Student: The target is acyl-coenzyme A thioesterase 13 from Rhabditomorpha: MRPISASEGRVKVEFEVTPAMTNPWGGLHGGCTATLVDVVTTAACLVTPRGKPGVSVDLHVTYLAAAREGDSLIMDAEVIKAGKTLAFTRADLILKESNRIVATGLHTKAFPPEK

The starting binder is an antibody Fv: VH: EVQLQQSGPELEKPGASVKISCKASGYISELDVINWVKQSNGKSLEWIGNILLYKGNTSYNQKFKGRATLTVDKSSSTAYMQLKSLTSEDSAVYYCARRANEGEYIDYWGQGTTLTVSS VL: DIQMTQSPASLSASVGETVTITCRASKNIGTELAWYQQKQGKSPQLLVYNANSLEEGVPSRFSGSGSGTQFSLKINSLQPEDFGSYYCQHYSSYPVTFGGGTKLEIK

Predicted starting complex, target first:
Amino acid sequence: MRPISASEGRVKVEFEVTPAMTNPWGGLHGGCTATLVDVVTTAACLVTPRGKPGVSVDLHVTYLAAAREGDSLIMDAEVIKAGKTLAFTRADLILKESNRIVATGLHTKAFPPEK
Amino acid sequence: EVQLQQSGPELEKPGASVKISCKASGYISELDVINWVKQSNGKSLEWIGNILLYKGNTSYNQKFKGRATLTVDKSSSTAYMQLKSLTSEDSAVYYCARRANEGEYIDYWGQGTTLTVSS
Amino acid sequence: DIQMTQSPASLSASVGETVTITCRASKNIGTELAWYQQKQGKSPQLLVYNANSLEEGVPSRFSGSGSGTQFSLKINSLQPEDFGSYYCQHYSSYPVTFGGGTKLEIK
């Protein structure tokens, strides 16, 4: 996974689909996509003034298109809203050459109070 | 019922820049991708690149990389293509076109924008 | 890049005739091929996708066939509105590319 850019609350990474990431039919495994949404949206939270990873409250992934072994993908993650104890994030998984959206994810992070 | 309305004809001099607009209306979603296609001499069709209408991510045909720039204004659902350092070889009809939901083919084309580059 | 070789470049035919246009890909593209019709002075319109699937609203006298590297568009019982230019396009990989076109003229 290679970083493309990072700015306050937004992170883009690039990667290729490897054989280890695929389901038995040769497509990008849905669980792999969900893990990447989690990781990259958490990275977007780290690039904010709060600067903390938080803990997951919910993770919702919508699968829109297939990706195959050898495809180049971009995960584009953004903090949509950050409140006192919650951050609401979104990520889109995009086929690099076609710009077809493979999946979109919503990830809510919690930041329990510290003493 | 998607509609793609392109800006009007352009007449330019060599070395100038031009920016062509493509306004999408009707049923539009953040998943929509706009392709740009050049038609030379009323016949030859070449893919220039595409852009994700909402997020602005781009991909270019290597042949046009560095000369064409694709952008979007998501608030107005408008895509733009800018060509710099124009030559007479850039004289053509330019289409914006929507990528189909079901595959990587084009299911709807704008009306075209004629660009004439002459000295 | 995958090259699309389309033939013939031009074709004259009479109303009521049946014509066939062919397209050859330089690599195996499976069935990832579309056909477009362009009438004079107008933008292209989708006729066929996935090699043999008719777009909604396209008359059944149009049919597409082929897979791999060899593809055809057949127009049965030509009508006056069928005259114009036809293009194949592959979408198996990027950049997508088009055939050189076939101009179908009234005899």

Where is the site?

Tutor: It spans a loop from Lys96 to Ile101, nearby Leu64, and strand residues including Arg10, Asp76, Arg90, Asp92 and Ile94. Binder residues are marked HC or LC, for heavy or light chain, and numbered sequentially; unmarked residues are the target's. Every structure and outcome here is a model's prediction, with nothing measured.

Student: The first step changes HC Ala100 and HC Glu102 to Ser. The alanine's backbone hydrogen-bonds to Arg100, which the glutamate only grazes. What happens?

Tutor: The design ranks better and becomes the reference. HC Ser100 makes no lasting contact, but HC Ser102 bonds to Arg100 through its backbone, and HC Asn101 now packs and hydrogen-bonds against Ile101. The HC CDR3 loop seems to settle differently, though either edit could be responsible.

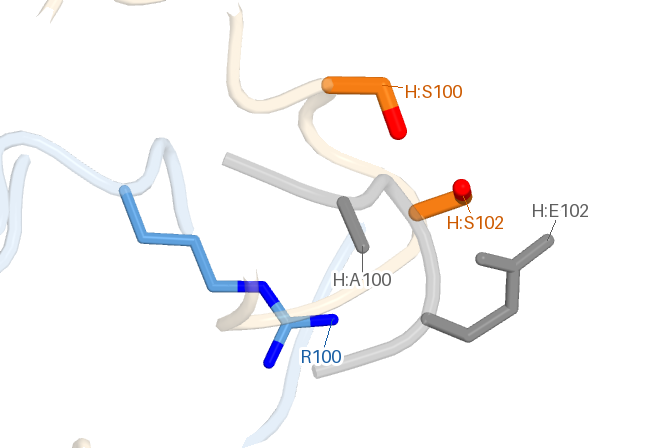
HC Ala100 to Ser and HC Glu102 to Ser near Arg100, with old side chains gray, new ones orange and target residues blue. Only one of the repeated predictions is pictured each time, with dashes for its possible hydrogen bonds; the text goes by what most predictions agree on, which may be fewer bonds.

Student: What about HC Ile106 to Pro with LC Ile29 to Val? Neither isoleucine has a steady target contact.

Tutor: This ranks better too, so both edits carry forward. Neither new residue engages the target, while the backbone bond to Arg100 moves from HC Ser102 to HC Gly103. Proline may stiffen the loop's base, but the contacts don't explain the gain.

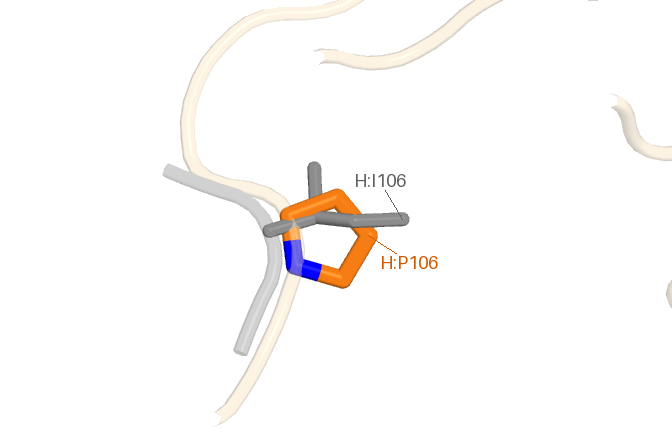
HC Ile106 to Pro, with no target residue close enough to draw.

Student: Next come HC Arg99 to Leu and HC Glu104 to Arg. The arginine bonds to Ser98's backbone near the like-charged Arg100, and the glutamate forms a salt bridge with Arg100.

Tutor: By the model, binding is less likely, so the reference stays. HC Leu99 packs on Ser98 and Arg100 without the hydrogen bond, and HC Arg104 loses contact. Giving up these polar interactions probably outweighs the added packing.

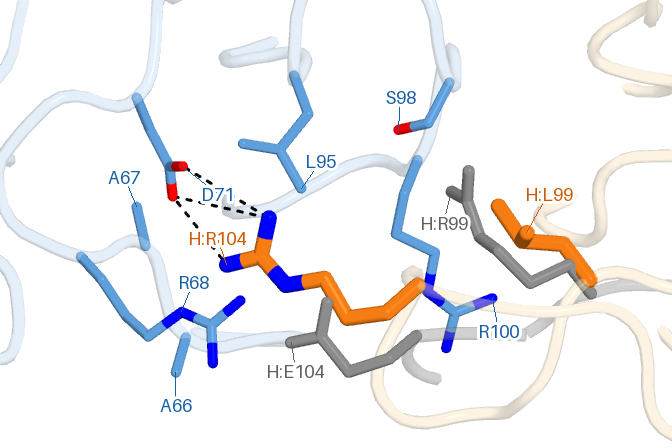
HC Arg99 to Leu and HC Glu104 to Arg near Ser98 and Arg100, with the old binder overlaid on the new pose.

Student: Suppose HC Lys55 and HC Glu104 both become Leu. The lysine lies near Arg10, touches Ile94 and pairs with Asp76 and Asp92; the glutamate pairs with Arg100.

Tutor: That ranks far worse, and the model cannot place the binder confidently. Leucine cannot form salt bridges, so charge pairing probably anchors one or both patches.

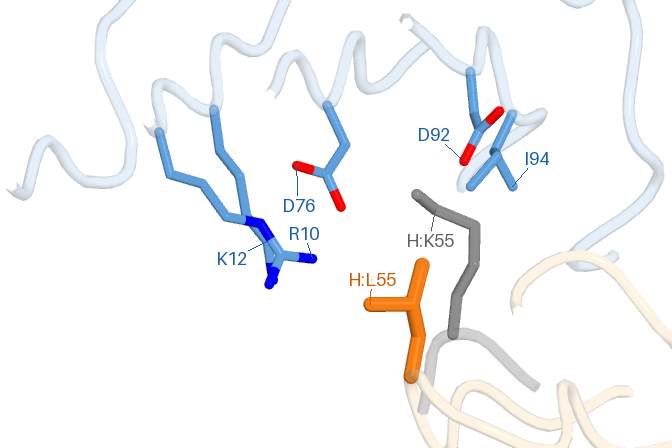
HC Lys55 to Leu beside Arg10, Asp76, Asp92 and Ile94.

Student: And HC Leu31 to Ile, with HC Pro106 back to Ile? The leucine rests against Ile101; the proline has no steady contact.

Tutor: The pair ranks far worse and is dropped. HC Ile31 still meets Ile101 and HC Ile106 stays clear of the target, but HC Asn101 loses its hold on Ile101. Branching nearer the backbone at HC 31, or losing the proline, may unsettle the neighbouring loop.

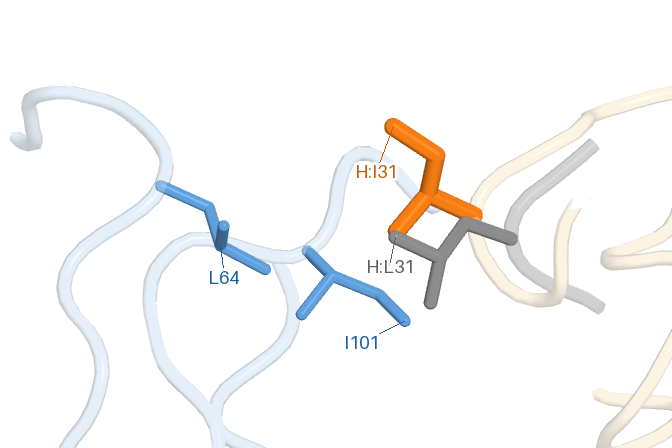
HC Leu31 to Ile beside Leu64 and Ile101.

Student: What if HC Leu31, on Ile101, becomes Arg, while HC Glu104, paired with Arg100, becomes Asp?

Tutor: The model finds this more likely to bind, and it is the new reference. HC Arg31 packs on Leu64 as well as Ile101, and HC Asp104 keeps the salt bridge. HC Asn57 gains a hydrogen bond to Asp76, and HC Ser102 regains its bond to Arg100. Arginine's long stem may cover the hydrophobic patch well enough to offset repulsion from nearby Arg90, though the edits share the credit.

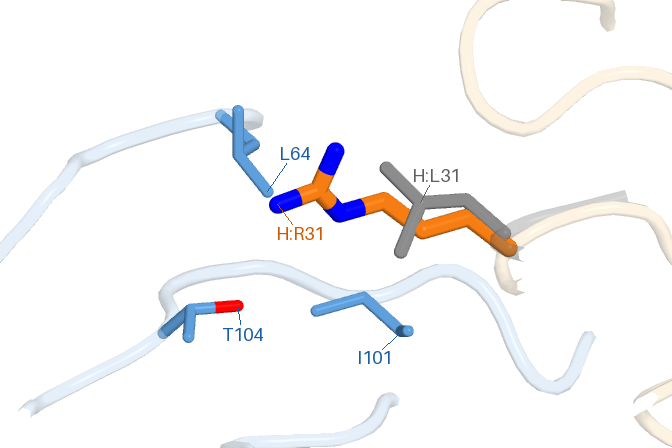
HC Leu31 to Arg beside Leu64, Ile101 and Thr104.

Student: Now HC Asn101 and LC Tyr94 both change to Leu. The asparagine hydrogen-bonds to Arg100 and Ile101 and packs on the latter; the tyrosine lies against Glu97 and Ser98.

Tutor: It ranks far worse, with no reliable pose. Leucine offers neither an amide for hydrogen bonding nor a broad ring, so the hold on either end of the target loop may suffer.

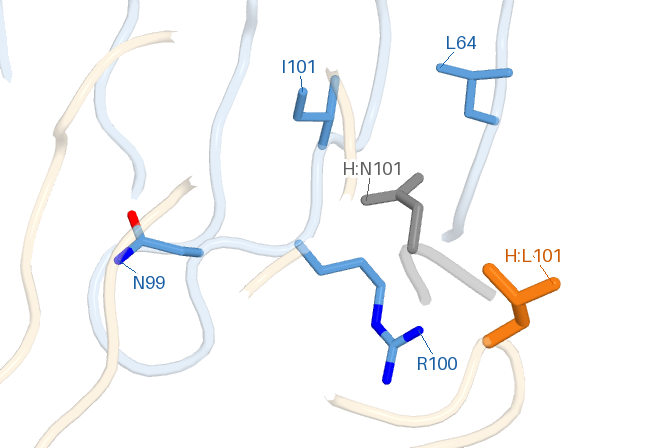
HC Asn101 to Leu near Arg100 and Ile101, with the variant overlaid on the reference pose.

Student: How about HC Ser59 to Asn and HC Gly103 to Ala? The serine packs on Glu97 and bonds to its backbone; the glycine's backbone bonds to Arg100.

Tutor: The result ranks worse. Both new residues keep those contacts, and only HC Ser102's bond to Arg100 disappears. Extra bulk might strain the fit, but the contacts say little.

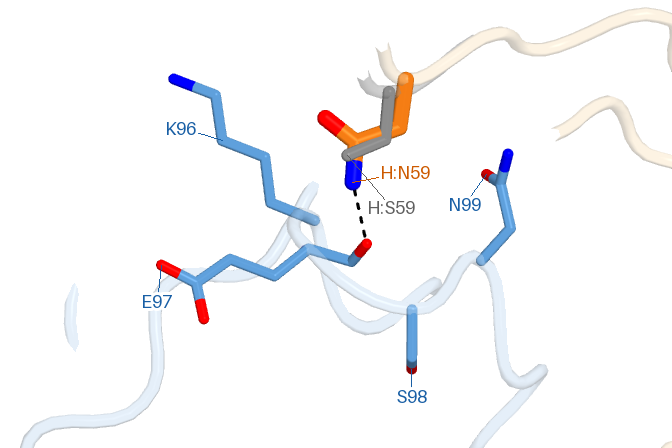
HC Ser59 to Asn beside Lys96, Glu97, Ser98 and Asn99.

Student: Then HC Ser59 to Ala and HC Ser102 to Lys, where the serines bond to Glu97 and Arg100 respectively?

Tutor: Binding becomes far less likely, by the model. HC Ala59 merely brushes the loop, HC Lys102 loses contact, and HC Asn101 no longer bonds to Arg100. Plausibly the hydroxyl is missed at HC 59, and the lysine's positive charge is unwelcome near Arg100.

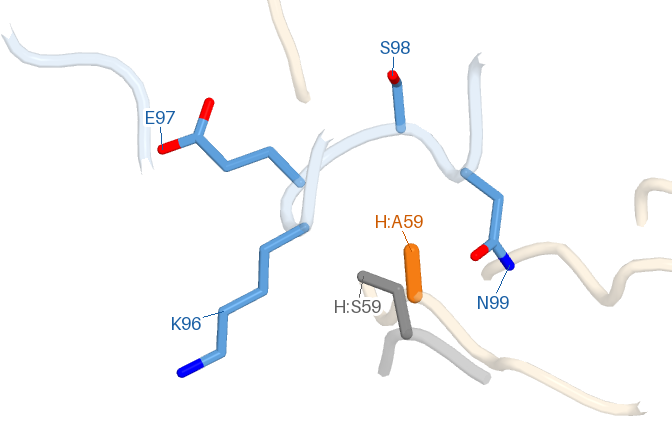
HC Ser59 to Ala beside Glu97, Ser98 and Asn99.

Student: Take HC Asn50 to His with HC Leu52 to Glu. The asparagine bonds to Asn99 and the backbone of Glu97 and Ser98; the leucine sits against Ile94, Asn99 and Ile101.

Tutor: This ranks far worse, and no trustworthy complex emerges. A histidine ring may not fit the hydrogen-bond network, and burying glutamate against isoleucines should be costly.

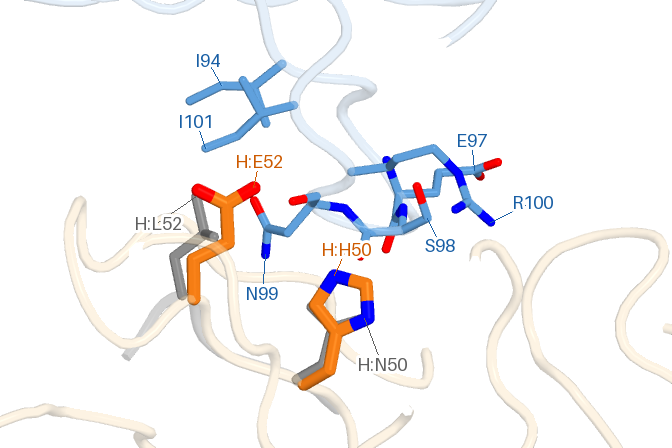
HC Asn50 to His and HC Leu52 to Glu near Ile94, Asn99 and Ile101, with the variant overlaid on the reference pose.

Student: What of HC Leu52 to Arg, at that same patch, with HC Ser102 to Thr, whose backbone bonds to Arg100 in the reference?

Tutor: Again the design ranks far worse. HC Arg52 bonds to Asn99's backbone and touches Ile101 but leaves Ile94, while HC Thr102 hardly reaches Arg100. A new hydrogen bond apparently cannot make up for these losses.

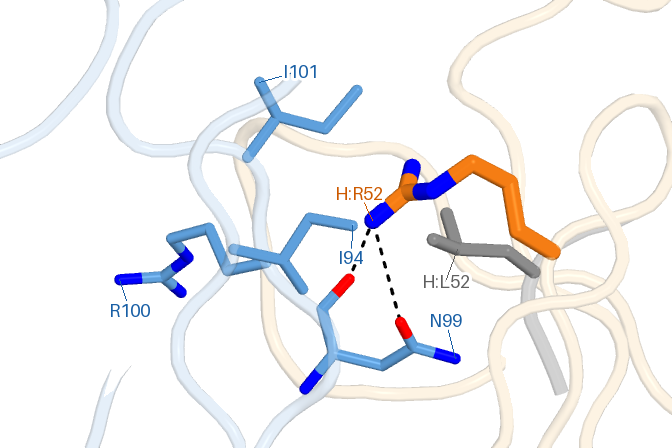
HC Leu52 to Arg beside Ile94, Asn99 and Ile101.

Student: Consider HC Arg99 to Trp and HC Ser102 to Asn. The old residues bond to Ser98 and Arg100 respectively.

Tutor: By the model, this is less likely to bind. HC Trp99 only skims Arg100, HC Asn102 makes no steady contact, and HC Asn101 loses its hydrogen bonds. Although HC Ser100 picks up a bond to Arg100, the bulkier residues seem to disturb the loop.

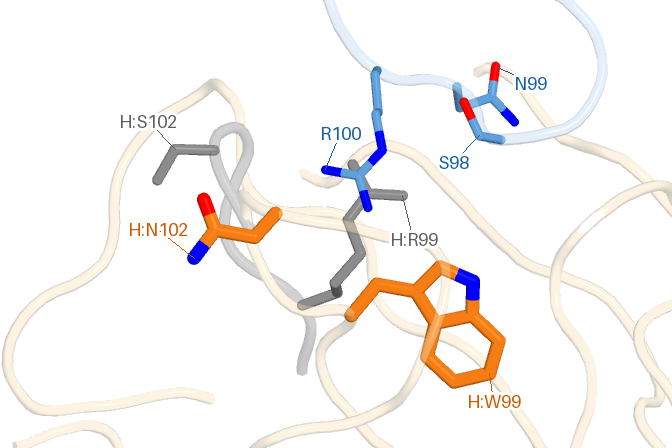
HC Arg99 to Trp and HC Ser102 to Asn near Ser98, Asn99 and Arg100.

Student: And HC Ile51 to Asn with HC Asn101 to Met? The isoleucine grazes Asn99, while the asparagine holds Arg100 and Ile101.

Tutor: That combination ranks far worse. HC Asn51 still only grazes Asn99, and HC Met101 loses Ile101 and scarcely meets Arg100. As with leucine, the missing amide is a likely cause, though a polar residue at HC 51 could also disturb the antibody's own packing.

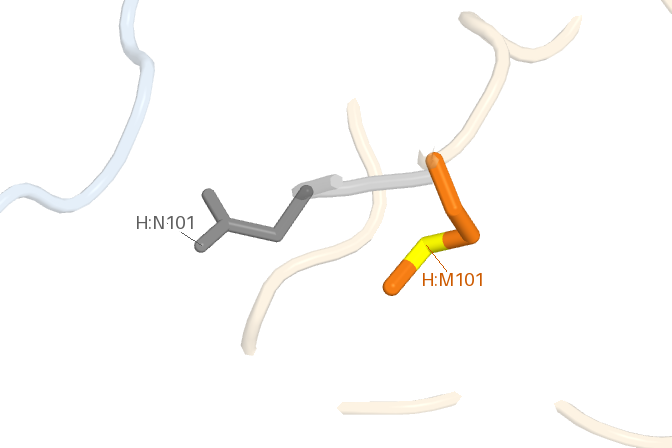
HC Asn101 to Met, with the old binder overlaid on the new pose and no target residue close enough to draw.

Student: What follows from HC Ser59 to Asp and HC Gly103 to Arg? The serine bonds to Glu97, the glycine to Arg100.

Tutor: The variant ranks worse. HC Asp59 loses the hydrogen bond and puts a negative charge beside Glu97, which probably repels it. HC Arg103 keeps its backbone bond, but HC Ser102's goes, as it does with alanine at HC 103.

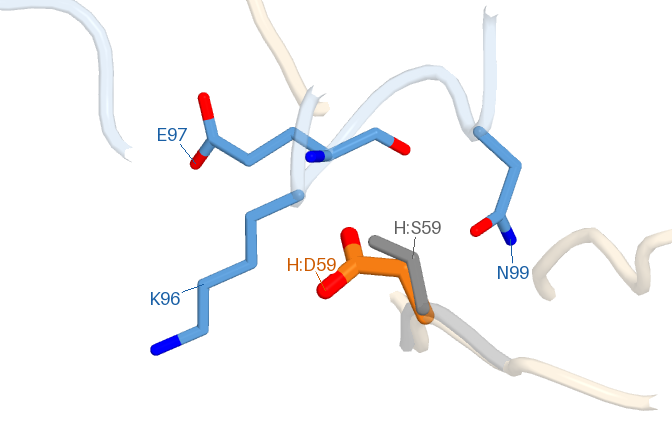
HC Ser59 to Asp beside Lys96, Glu97 and Asn99.

Student: Here is HC Leu52 to Asn with HC Arg99 to Leu. The old leucine covers Ile94, Asn99 and Ile101, and the arginine bonds to Ser98.

Tutor: The model ranks it worse. HC Asn52 trades the packing for a bond to Asn99's backbone, and HC Leu99 touches only Arg100. HC Tyr54 reaches Arg90, but HC Asn57 loses its bonds. Each position seems to suit its original chemistry better.

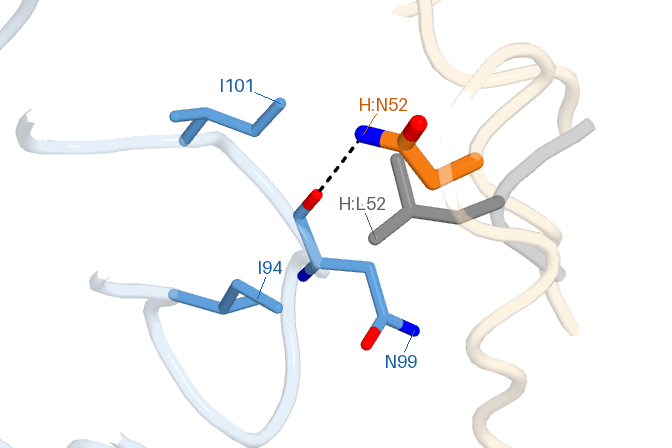
HC Leu52 to Asn beside Ile94, Asn99 and Ile101.

Student: And HC Val33 to Glu, again with HC Arg99 to Leu? The valine packs on Asn99, and the arginine bonds to Ser98.

Tutor: It ranks far worse, without a dependable pose. Other variants with HC Leu99 still find a pose, so suspicion falls on crowding a charged glutamate against Asn99, though that edit is never tested alone.

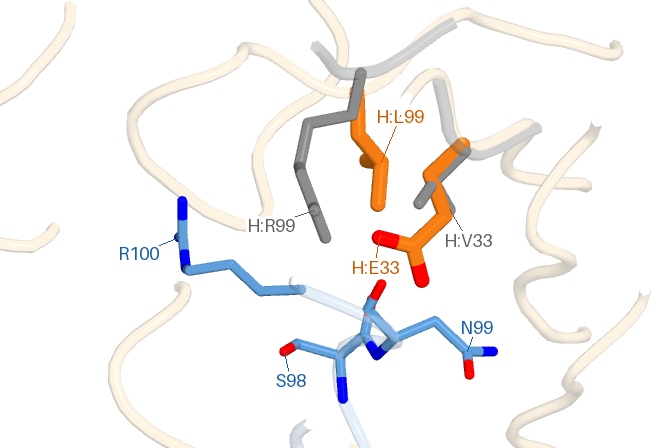
HC Val33 to Glu and HC Arg99 to Leu near Ser98, Asn99 and Arg100, with the variant overlaid on the reference pose.

Student: Which design is best overall?

Tutor: The reference from the sixth step, carrying HC Arg31, HC Ser100, HC Ser102, HC Asp104, HC Pro106 and LC Val29. It ranks far better than the start, with a confidently predicted interface.

Its sequence is: VH: EVQLQQSGPELEKPGASVKISCKASGYISERDVINWVKQSNGKSLEWIGNILLYKGNTSYNQKFKGRATLTVDKSSSTAYMQLKSLTSEDSAVYYCARRSNSGDYPDYWGQGTTLTVSS VL: DIQMTQSPASLSASVGETVTITCRASKNVGTELAWYQQKQGKSPQLLVYNANSLEEGVPSRFSGSGSGTQFSLKINSLQPEDFGSYYCQHYSSYPVTFGGGTKLEIK

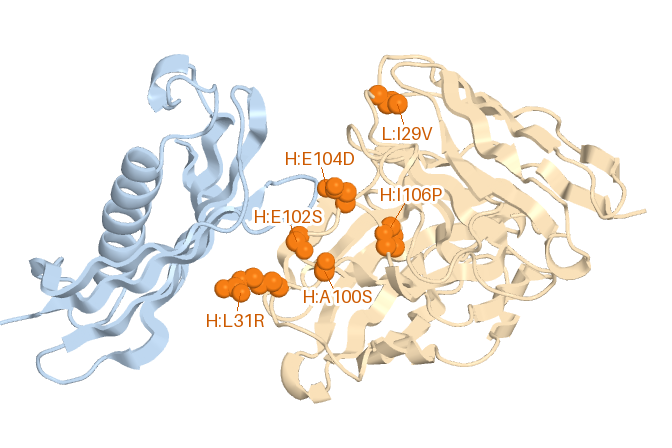
The final complex, with the target pale blue, the binder pale orange and side chains that differ from the start as orange spheres.

Student: So what does this target want from a binder?

Tutor: The predictions favor a close, largely polar grip on the loop from Glu97 to Ile101, though paired edits leave each position's share uncertain. Hydrogen bonds come from the amides of HC Asn50, HC Asn57 and HC Asn101, the hydroxyl of HC Ser59, and HC Arg99. Small residues at HC 102 and HC 103 present their backbone to Arg100.

Around these, the predictions favor matched charges: an acid at HC 104 for Arg100, HC Lys55 for Asp76 and Asp92, and HC Glu30 for Arg90. Packing comes from HC Leu52 on Ile94 and Ile101, HC Val33 on Asn99, LC Tyr94 on Glu97 and Ser98, and HC Arg31 on Leu64 and Ile101.

They disfavor charged or polar replacements at HC 52, an acid at HC 33 or HC 59, extra bulk at HC 102 or HC 103, and trading a salt bridge or hydrogen-bonding side chain for a hydrophobic one.